# Nanobody replacements at a helical site on a DUF3848 protein

The target was a bacterial DUF3848 domain-containing protein. Its binding site lay on helices and combined many acidic side chains with a smaller set of nonpolar and uncharged polar ones. All structures and outcomes described here were computed, by predicting each complex and assessing its interface, and none was measured.

Target sequence: MDEKDFLELLISDRMAMHYDRFKKECPPTAEQAAEAEEADRVHELLYRQLTPEQRELLELYEDGVNSGAARENEFYYRAGFRDGINLDRLIKEMKEKR

The binder was a 124-residue nanobody (VHH), numbered sequentially along the chain rather than by an antibody scheme.

Starting design: QVQLVESGGGLVQAGGSLRLSCAASRRDFINLNMAWFRQAPGKEREFVAKIRRYSGRTTYGDSVKGRFTISRDNAEYLVYLQMDSLKPEDTAVYYCAAKEGPAGLEEPERYDYWGQGTQVTVSS

Modelled complex:
């Protein structure tokens, strides 16, 4: 396994761990929890009214939205990882822009 | 190329509990939609529960809702099915299934990968 393959495996494992950590370390505020509960309620009401075919469309739509969010999360994770490695250089660059 | 291996099946008395586990291959587990199905002798494969990738939203078959809980551990590449208040009609071979890509529905033919199954027998 070459260095590139090892780094991708490492990133994959760390992202999986962070998915689980988010739920534990970033609990919603009371307002956020209420909004989520209302969204779940509305989703259930809608889902019950739909035909099997329409439920498939809704699930495909939701999966697409969530997949796009997952892609964005990966981009930001990698950017943060890269920035962390280059922190000293980035601080110097910011000071020079002032 | 996802490999799925179930464990935790066995014999239990009615009213009892079991927890099934499904170990997935480590490749891109967080991108998999996961489900449990079951098949009793002489019957077609029945949807039990699913847990969606990313969001973790769960859906349950009517016959198990309130008694079974599906969960996933992304870091360990595991899916669980906690089965409480077991009934003789829950007796079946339980299968772990995975969909690579958009959410699988409740139909077995929508899932790409399957485990070999684990037997659950609930005595009266």
């Amino acid at each position: 396994m070459d260095e590139k393959d090892f780094l991708e495996l490492l990133i994959s494992d760390r992202m999986a761990m962070h998915y689980d950590r988010f739920k534990k370390e970033c609990p919603p505020t009371a307002e956020q929890a209420a909004e989520a509960e209302e969204a779940d309620r509305v989703h259930e009401l809608l889902y019950r009214q739909l035909t099997p075919e329409q439920r498939e469309l809704l699930e495909l739509y939701e999966d697409g939205v969530n997949s796009g969010a997952a892609r964005e999360n990966e981009f930001y994770y990698r950017a943060g990882f890269r920035d962390g490695i280059n922190l000293d250089r980035l601080i110097k660059e910011m000071k020079e822009k002032r | 190329q996802v490999q799925l291996v179930e464990s935790g099946g066995g014999l239990v008395q009615a009213g009892g509990s079991l927890r099934l586990s499904c170990a997935a291959s480590r490749r891109d587990f967080i991108n998999l939609n996961m489900a449990w199905f079951r098949q009793a002798p002489g019957k077609e494969r029945e949807f039990v529960a699913k847990i969606r990738r990313y969001s973790g939203r769960t859906t349950y078959g009517d016959s198990v809702k309130g008694r079974f809980t599906i969960s996933r551990d992304n870091a360990e590449y595991l899916v669980y099915l906690q089965m409480d208040s077991l009934k003789p009609e829950d007796t079946a071979v339980y299968y772990c299934a995975a969909k690579e890509g958009p959410a699988g529905l409740e139909e077995p033919e929508r899932y790409d990968y399957w485990g070999q199954g684990t037997q659950v027998t609930v005595s009266s």

In the starting model, binder residues K50, R52, R53 and R110 formed salt bridges along an acidic stretch of the target comprising E56, E59 and D63. Binder I30 lay against target A16 and Y19, and binder Y54 against target N66, S67 and A70. Framework residues N74 and A75 hydrogen-bonded to target D20. Each step applied replacements to the best design so far.

## CDR2 and the surface around target N66

Step 1 combined R53K and Y54N in CDR2, and predicted binding was weaker. Binder R53 had paired with target D63, while the Y54 ring had covered target N66, S67 and A70. Lysine keeps the charge but lacks arginine's broad hydrogen-bonding group, and asparagine offers much less surface than tyrosine. Either loss could have mattered, but the variant could not be placed reliably on the target, so its contacts were unknown.

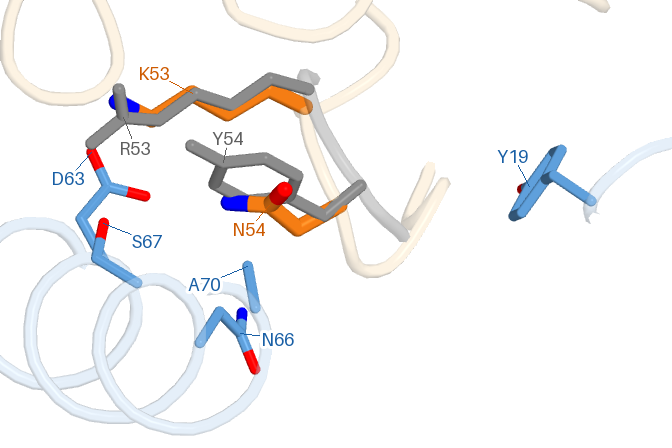
R53K and Y54N near target Y19, D63, N66, S67 and A70, with old side chains in gray, new ones in orange and target residues in blue. Only one of the repeated predictions is pictured each time, with dashes for its possible hydrogen bonds; the discussion ignores those that don't recur across predictions.

Step 2 made Y54E together with L105N in CDR3, which also weakened predicted binding. Binder L105 had rested against target E56 and E59. No dependable arrangement emerged for the variant. Plausibly, it suffered from exchanging packing side chains for polar ones, or from bringing a negative charge to an already acidic site.

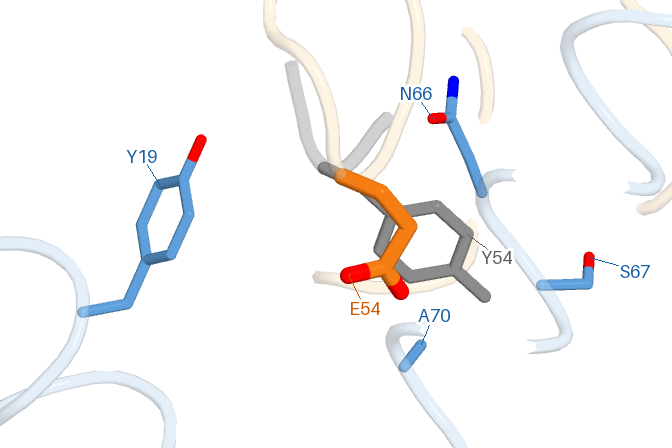
Y54E beside target Y19, N66, S67 and A70.

With Y54P and S55T in step 3, predicted binding was far weaker. Binder S55 had only grazed target K23 and N66, and the new complex was too uncertain to interpret. Proline removes the aromatic ring and restricts the backbone, while threonine adds a branch close to it, so the pair may have distorted CDR2. The starting design remained the best design so far.

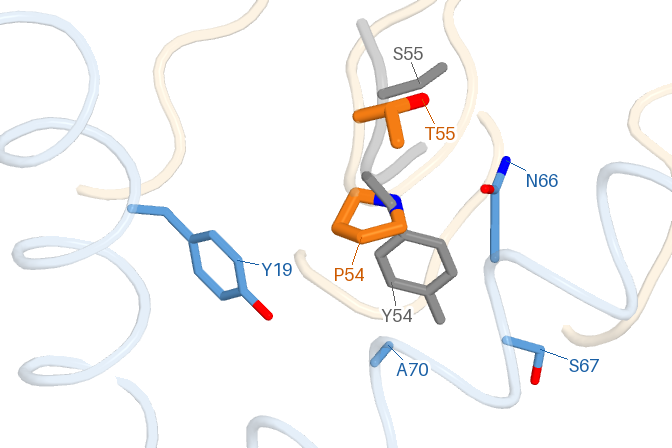
Y54P and S55T with target Y19, N66, S67 and A70.

## CDR1 and CDR3 near target Y19 and E59

Step 4 introduced I30L in CDR1 and G104R in CDR3, and predicted binding became stronger. Binder L30 lay against target A16 and Y19, as isoleucine had. Binder G104 had brushed target E59, and R104 made only slight contact with E56 and E59, although its positive charge may have suited those carboxylates. Elsewhere, binder N74 gained packing against target A16 and D20, while binder Y54 lost its packing against N66 and S67. The effects of the two replacements could not be separated, and both were carried forward.

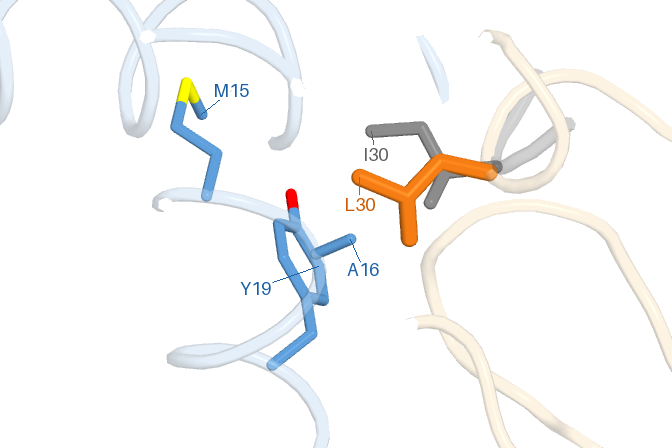
I30L next to target M15, A16 and Y19.

## CDR2 between target Y19 and the acidic stretch

Step 5 paired R52H with Y54V and gave far weaker predicted binding. In the best design so far, binder R52 formed salt bridges with target E59 and E62, and binder Y54 contacted target Y19 and A70. The variant had no trustworthy placement. Histidine is shorter than arginine and mostly neutral, and valine lacks the reach of a ring, so both charge pairing and packing probably suffered.

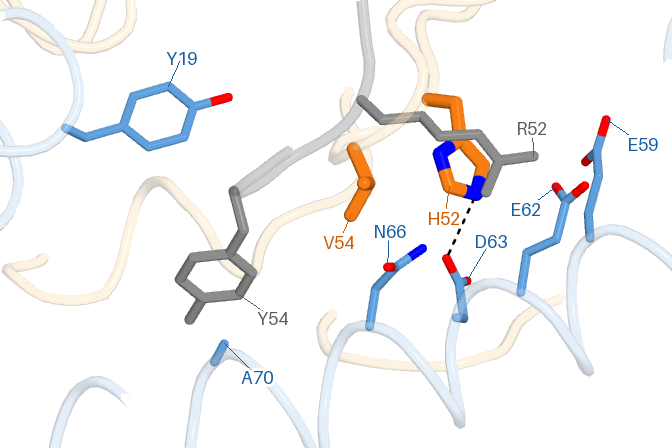
R52H and Y54V among target Y19, E59, E62, D63, N66 and A70.

After R52K and Y54N in step 6, predicted binding was weaker. Binder K52 preserved the salt bridges to target E59 and E62, whereas N54 exchanged the ring's packing for a backbone hydrogen bond with target Y19. Binder R53 gained a hydrogen bond to target S67, and binder K65 lost a salt bridge to target E44. The missing ring was a likely cause, though this step did not isolate it.

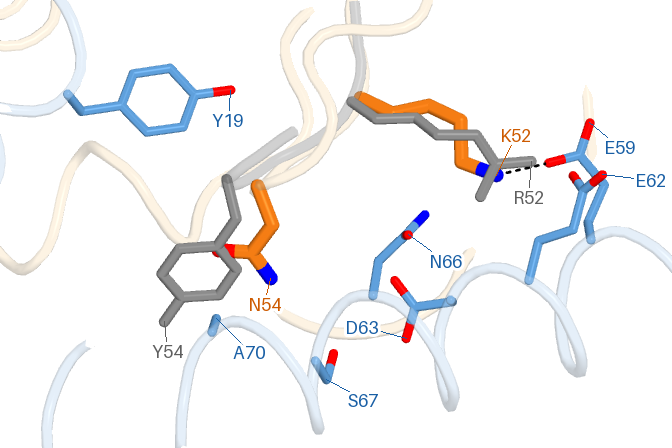
R52K and Y54N with target residues including Y19, E59, E62 and A70.

Step 7 made Y54F and S55N, which strengthened predicted binding. Binder F54 kept the contacts with target Y19 and A70 and added N66. Where serine had scarcely reached the target, binder N55 formed backbone hydrogen bonds with target K23 and N66, and also packed against N66 and made a side-chain hydrogen bond to it. Binder R27 gained a salt bridge to target D13. The result suggested that this surface suited a ring, even without its hydroxyl, beside an amide able to donate and accept hydrogen bonds. Both replacements were kept.

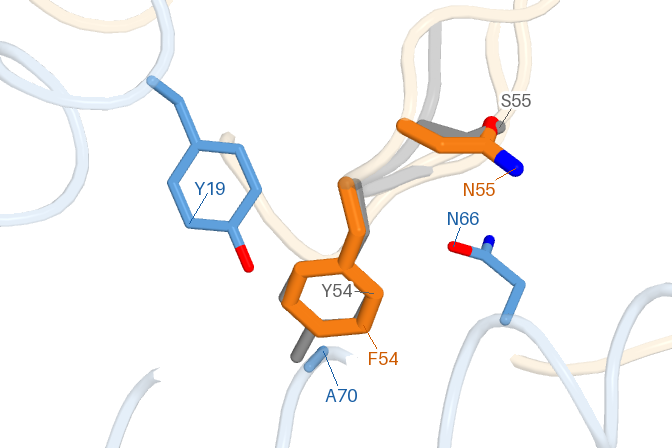
Y54F and S55N beside target Y19, N66 and A70.

In step 8, R53Q and the reversion F54Y left predicted binding far weaker. Binder R53 had supplied a salt bridge to target D63 and a backbone hydrogen bond to N66, next to the packing of F54. The variant's contacts could not be established. Neutral glutamine cannot form that salt bridge, a plausible cause given that earlier designs had accommodated tyrosine, but the restored hydroxyl may also have contributed.

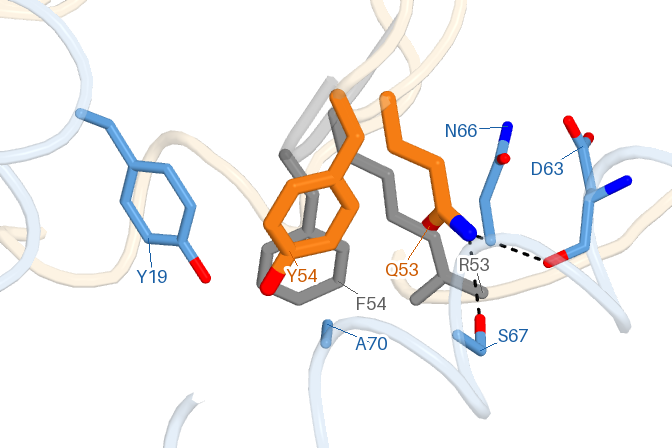
R53Q and F54Y near target Y19, D63, N66, S67 and A70.

## CDR1 facing target Y19 and D63

Step 9 placed L30F and N33R in CDR1, and predicted binding was much weaker. Binder L30 had packed against target Y19, while binder N33 lay at the fringe of target D63. An arginine near D63 might have offered a charge pair, but the prediction did not settle on a reliable complex. The larger side chains may have crowded the interface or the loop itself.

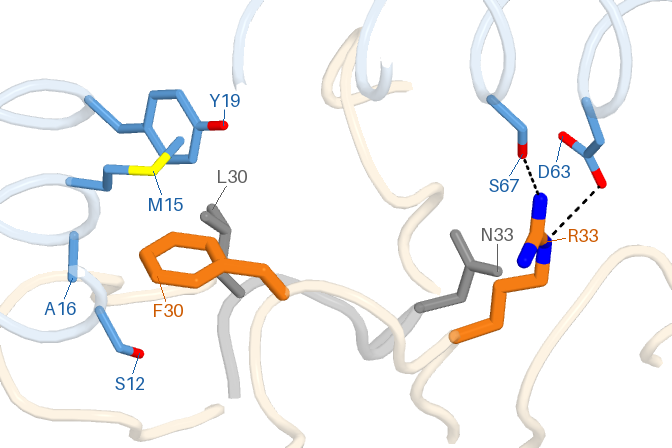
L30F and N33R with target S12, M15, A16, Y19, D63 and S67.

Step 10 shrank the same positions with L30A and N33G, again making predicted binding far weaker. Neither new residue held a consistent contact with the target. CDR2 gained some packing, but it lost the contact of binder F54 with target Y19 and the backbone hydrogen bonds from binder R53 to target N66 and from binder N55 to target K23. One or both CDR1 side chains may therefore have helped to position CDR2. The design from step 7 stayed in place.

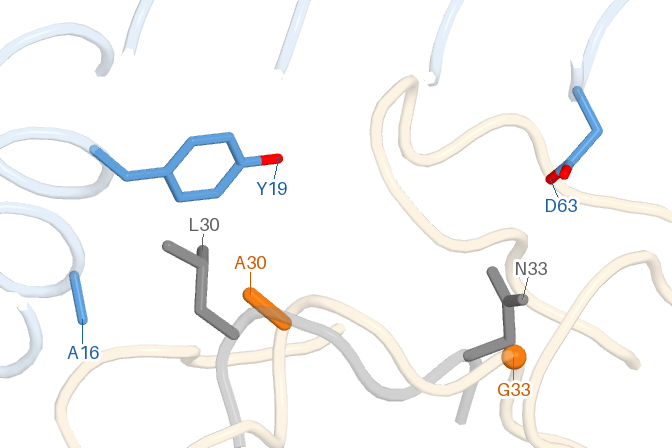
L30A and N33G near target A16, Y19 and D63.

## CDR2 and CDR3 along target E56 to D63

Step 11 combined R53Q with R110D in CDR3, and predicted binding weakened sharply. These binder arginines had formed salt bridges with target D63 and E56, respectively. Although the new geometry was uncertain, neutralizing one charge and reversing the other would be expected to reduce attraction and add repulsion along the acidic stretch.

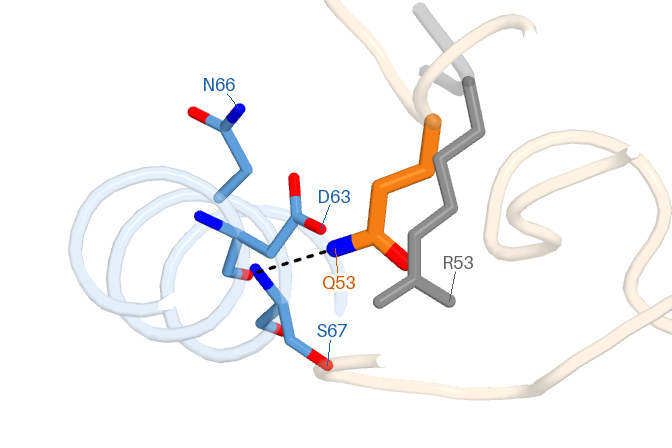
R53Q beside target D63, N66 and S67.

The replacements in step 12, R53I and N55D, likewise gave far weaker predicted binding. No reliable contacts could be assigned to either residue. Isoleucine cannot reproduce the charge pairing of binder R53 with target D63. Aspartate resembles asparagine in shape, but it replaces a hydrogen-bond donor with a negative charge, which may have disrupted the bonding around target N66. Neither replacement was retained.

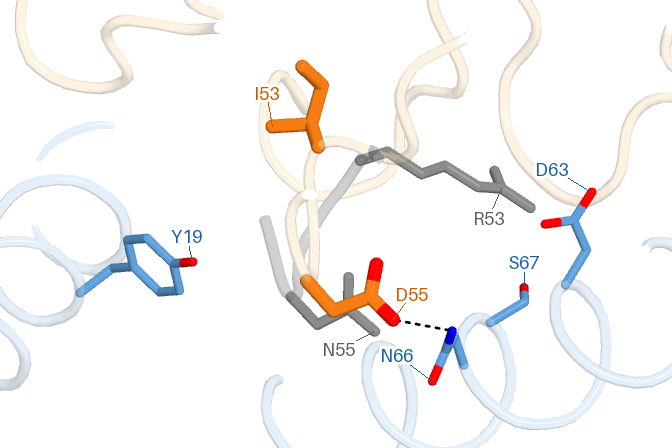
R53I and N55D with target Y19, D63, N66 and S67.

Step 13 introduced K99R and A103S in CDR3, and predicted binding was stronger. Binder position 99 had no persistent target contact before or after. Binder A103 had only skimmed target E59 and L60, whereas S103 packed against E59 and D63, hydrogen-bonded to E59 and made a backbone hydrogen bond with D63. Binder F54 also reached target S67. These gains appeared to outweigh the lost salt bridges from binder R52 and K65 to target E62 and E44, and the lost packing of binder P102 against target L60. A small hydroxyl among carboxylates offered the more direct explanation, but an indirect effect of R99 remained possible. Both replacements were carried forward.

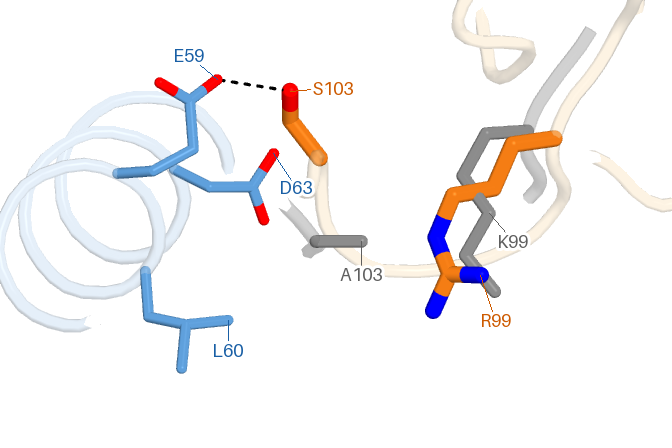
K99R and A103S with target E59, L60 and D63.

Step 14 made the reversion L30I together with S103G, and predicted binding became far weaker. Binder I30 still contacted target Y19, but G103 lost the serine's hydrogen bonds and only grazed target E59 and L60. Its neighbours R104 and L105 lost packing against target L60 and R55, and the returning salt bridges of binder R52 and K65 evidently did not compensate. Glycine may have loosened the loop as well as removing the hydroxyl, although a cost from I30 could not be excluded.

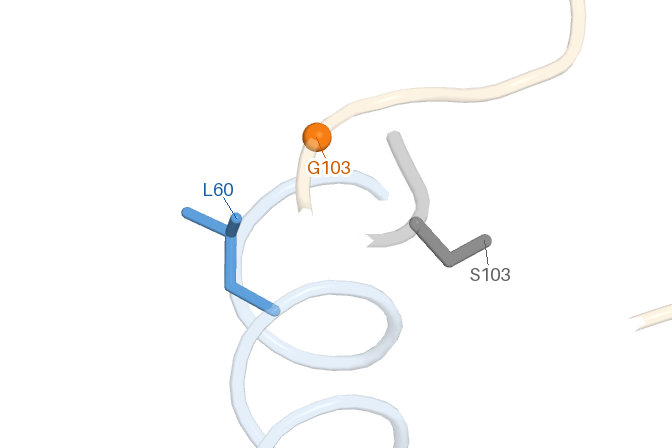
S103G near target L60, with the earlier binder superimposed on the new pose.

## The margins near target L9, H43 and E56

With R27M in CDR1 and R110G in CDR3, step 15 yielded weaker predicted binding. Binder R27 had lain against target L9, whereas M27 made only glancing contact with L9, S12 and D13. Binder G110 lost the salt bridge to target E56 and had no lasting contact in its place. The unchanged binder S103 also lost its hydrogen bonds to target E59 and D63, suggesting that the disturbance spread along CDR3. The pair was not kept.

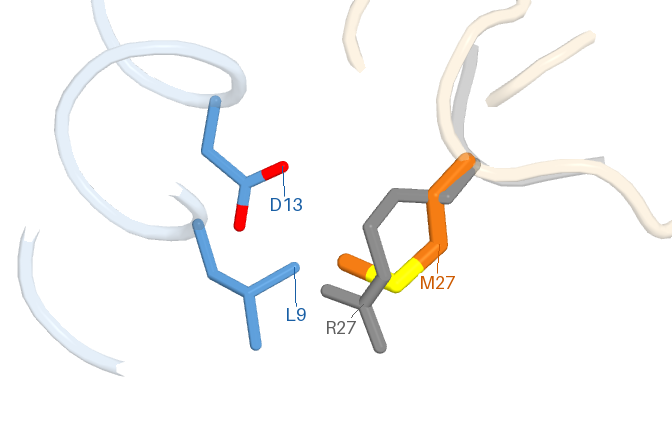
R27M beside target L9 and D13.

Step 16 combined L30W with R57Y in CDR2, and predicted binding was far weaker. Binder W30 contacted target A16 instead of Y19. Binder Y57 stayed against target H43 but could not maintain the arginine's salt bridge to E62. Binder R52 switched its salt bridge from target E59 to E62, while binder F54 lost target Y19 and binder R53 lost its backbone hydrogen bond to target N66. Those last losses had also occurred in step 10, consistent with a size preference at position 30, though the missing charge at 57 may have mattered too.

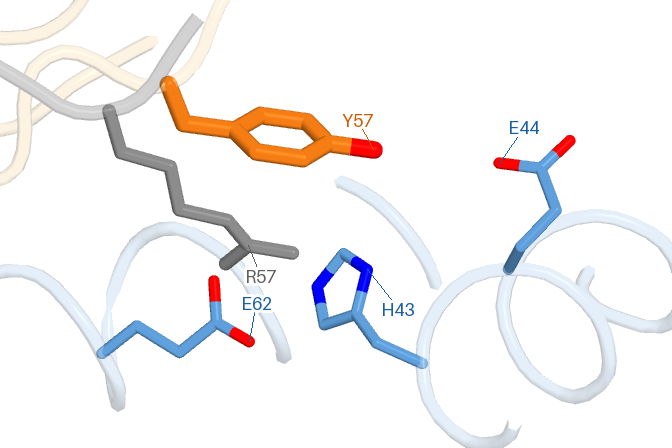
R57Y near target H43, E44 and E62.

## The whole interface

The design from step 13 was the best overall, with far stronger predicted binding than the starting nanobody and a confidently modelled interface. It carried I30L, Y54F, S55N, K99R, A103S and G104R.

Final design: QVQLVESGGGLVQAGGSLRLSCAASRRDFLNLNMAWFRQAPGKEREFVAKIRRFNGRTTYGDSVKGRFTISRDNAEYLVYLQMDSLKPEDTAVYYCAAREGPSRLEEPERYDYWGQGTQVTVSS

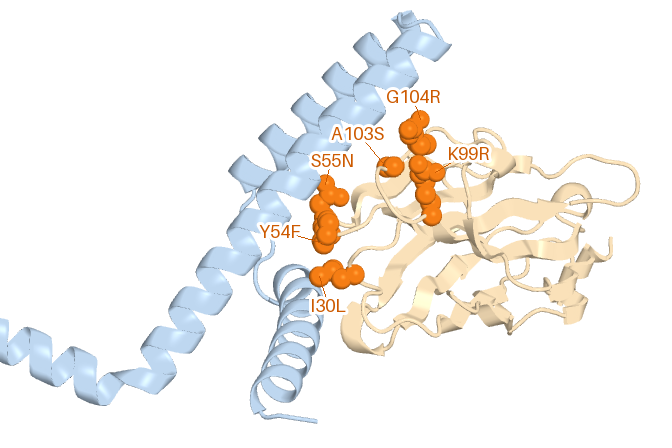
The final complex, with the target in pale blue, the binder in pale orange and the side chains that differ from the start as orange spheres.

Because replacements came in pairs, preferences at single positions remained inferences. The predictions favored positive side chains along the target's acidic stretch: binder K50 and R52 at target E59, R53 at D63, R57 at E62, and R104 and R110 at E56. Among these charges they favored a small hydrogen-bond donor, serine, at binder position 103, with L105 packing nearby. Around target Y19 and N66, they favored a medium aliphatic side chain at binder position 30, an aromatic ring at 54 and a neutral amide at 55, supplied by leucine, phenylalanine and asparagine. Framework residues N74 and A75 held target D20 but were never varied.

The changes to avoid, according to the predictions, were removing or reversing the interface's positive charges, adding acidic residues to CDR2, giving up the ring at 54, placing glycine at 103, and making positions 30 and 33 much larger or much smaller.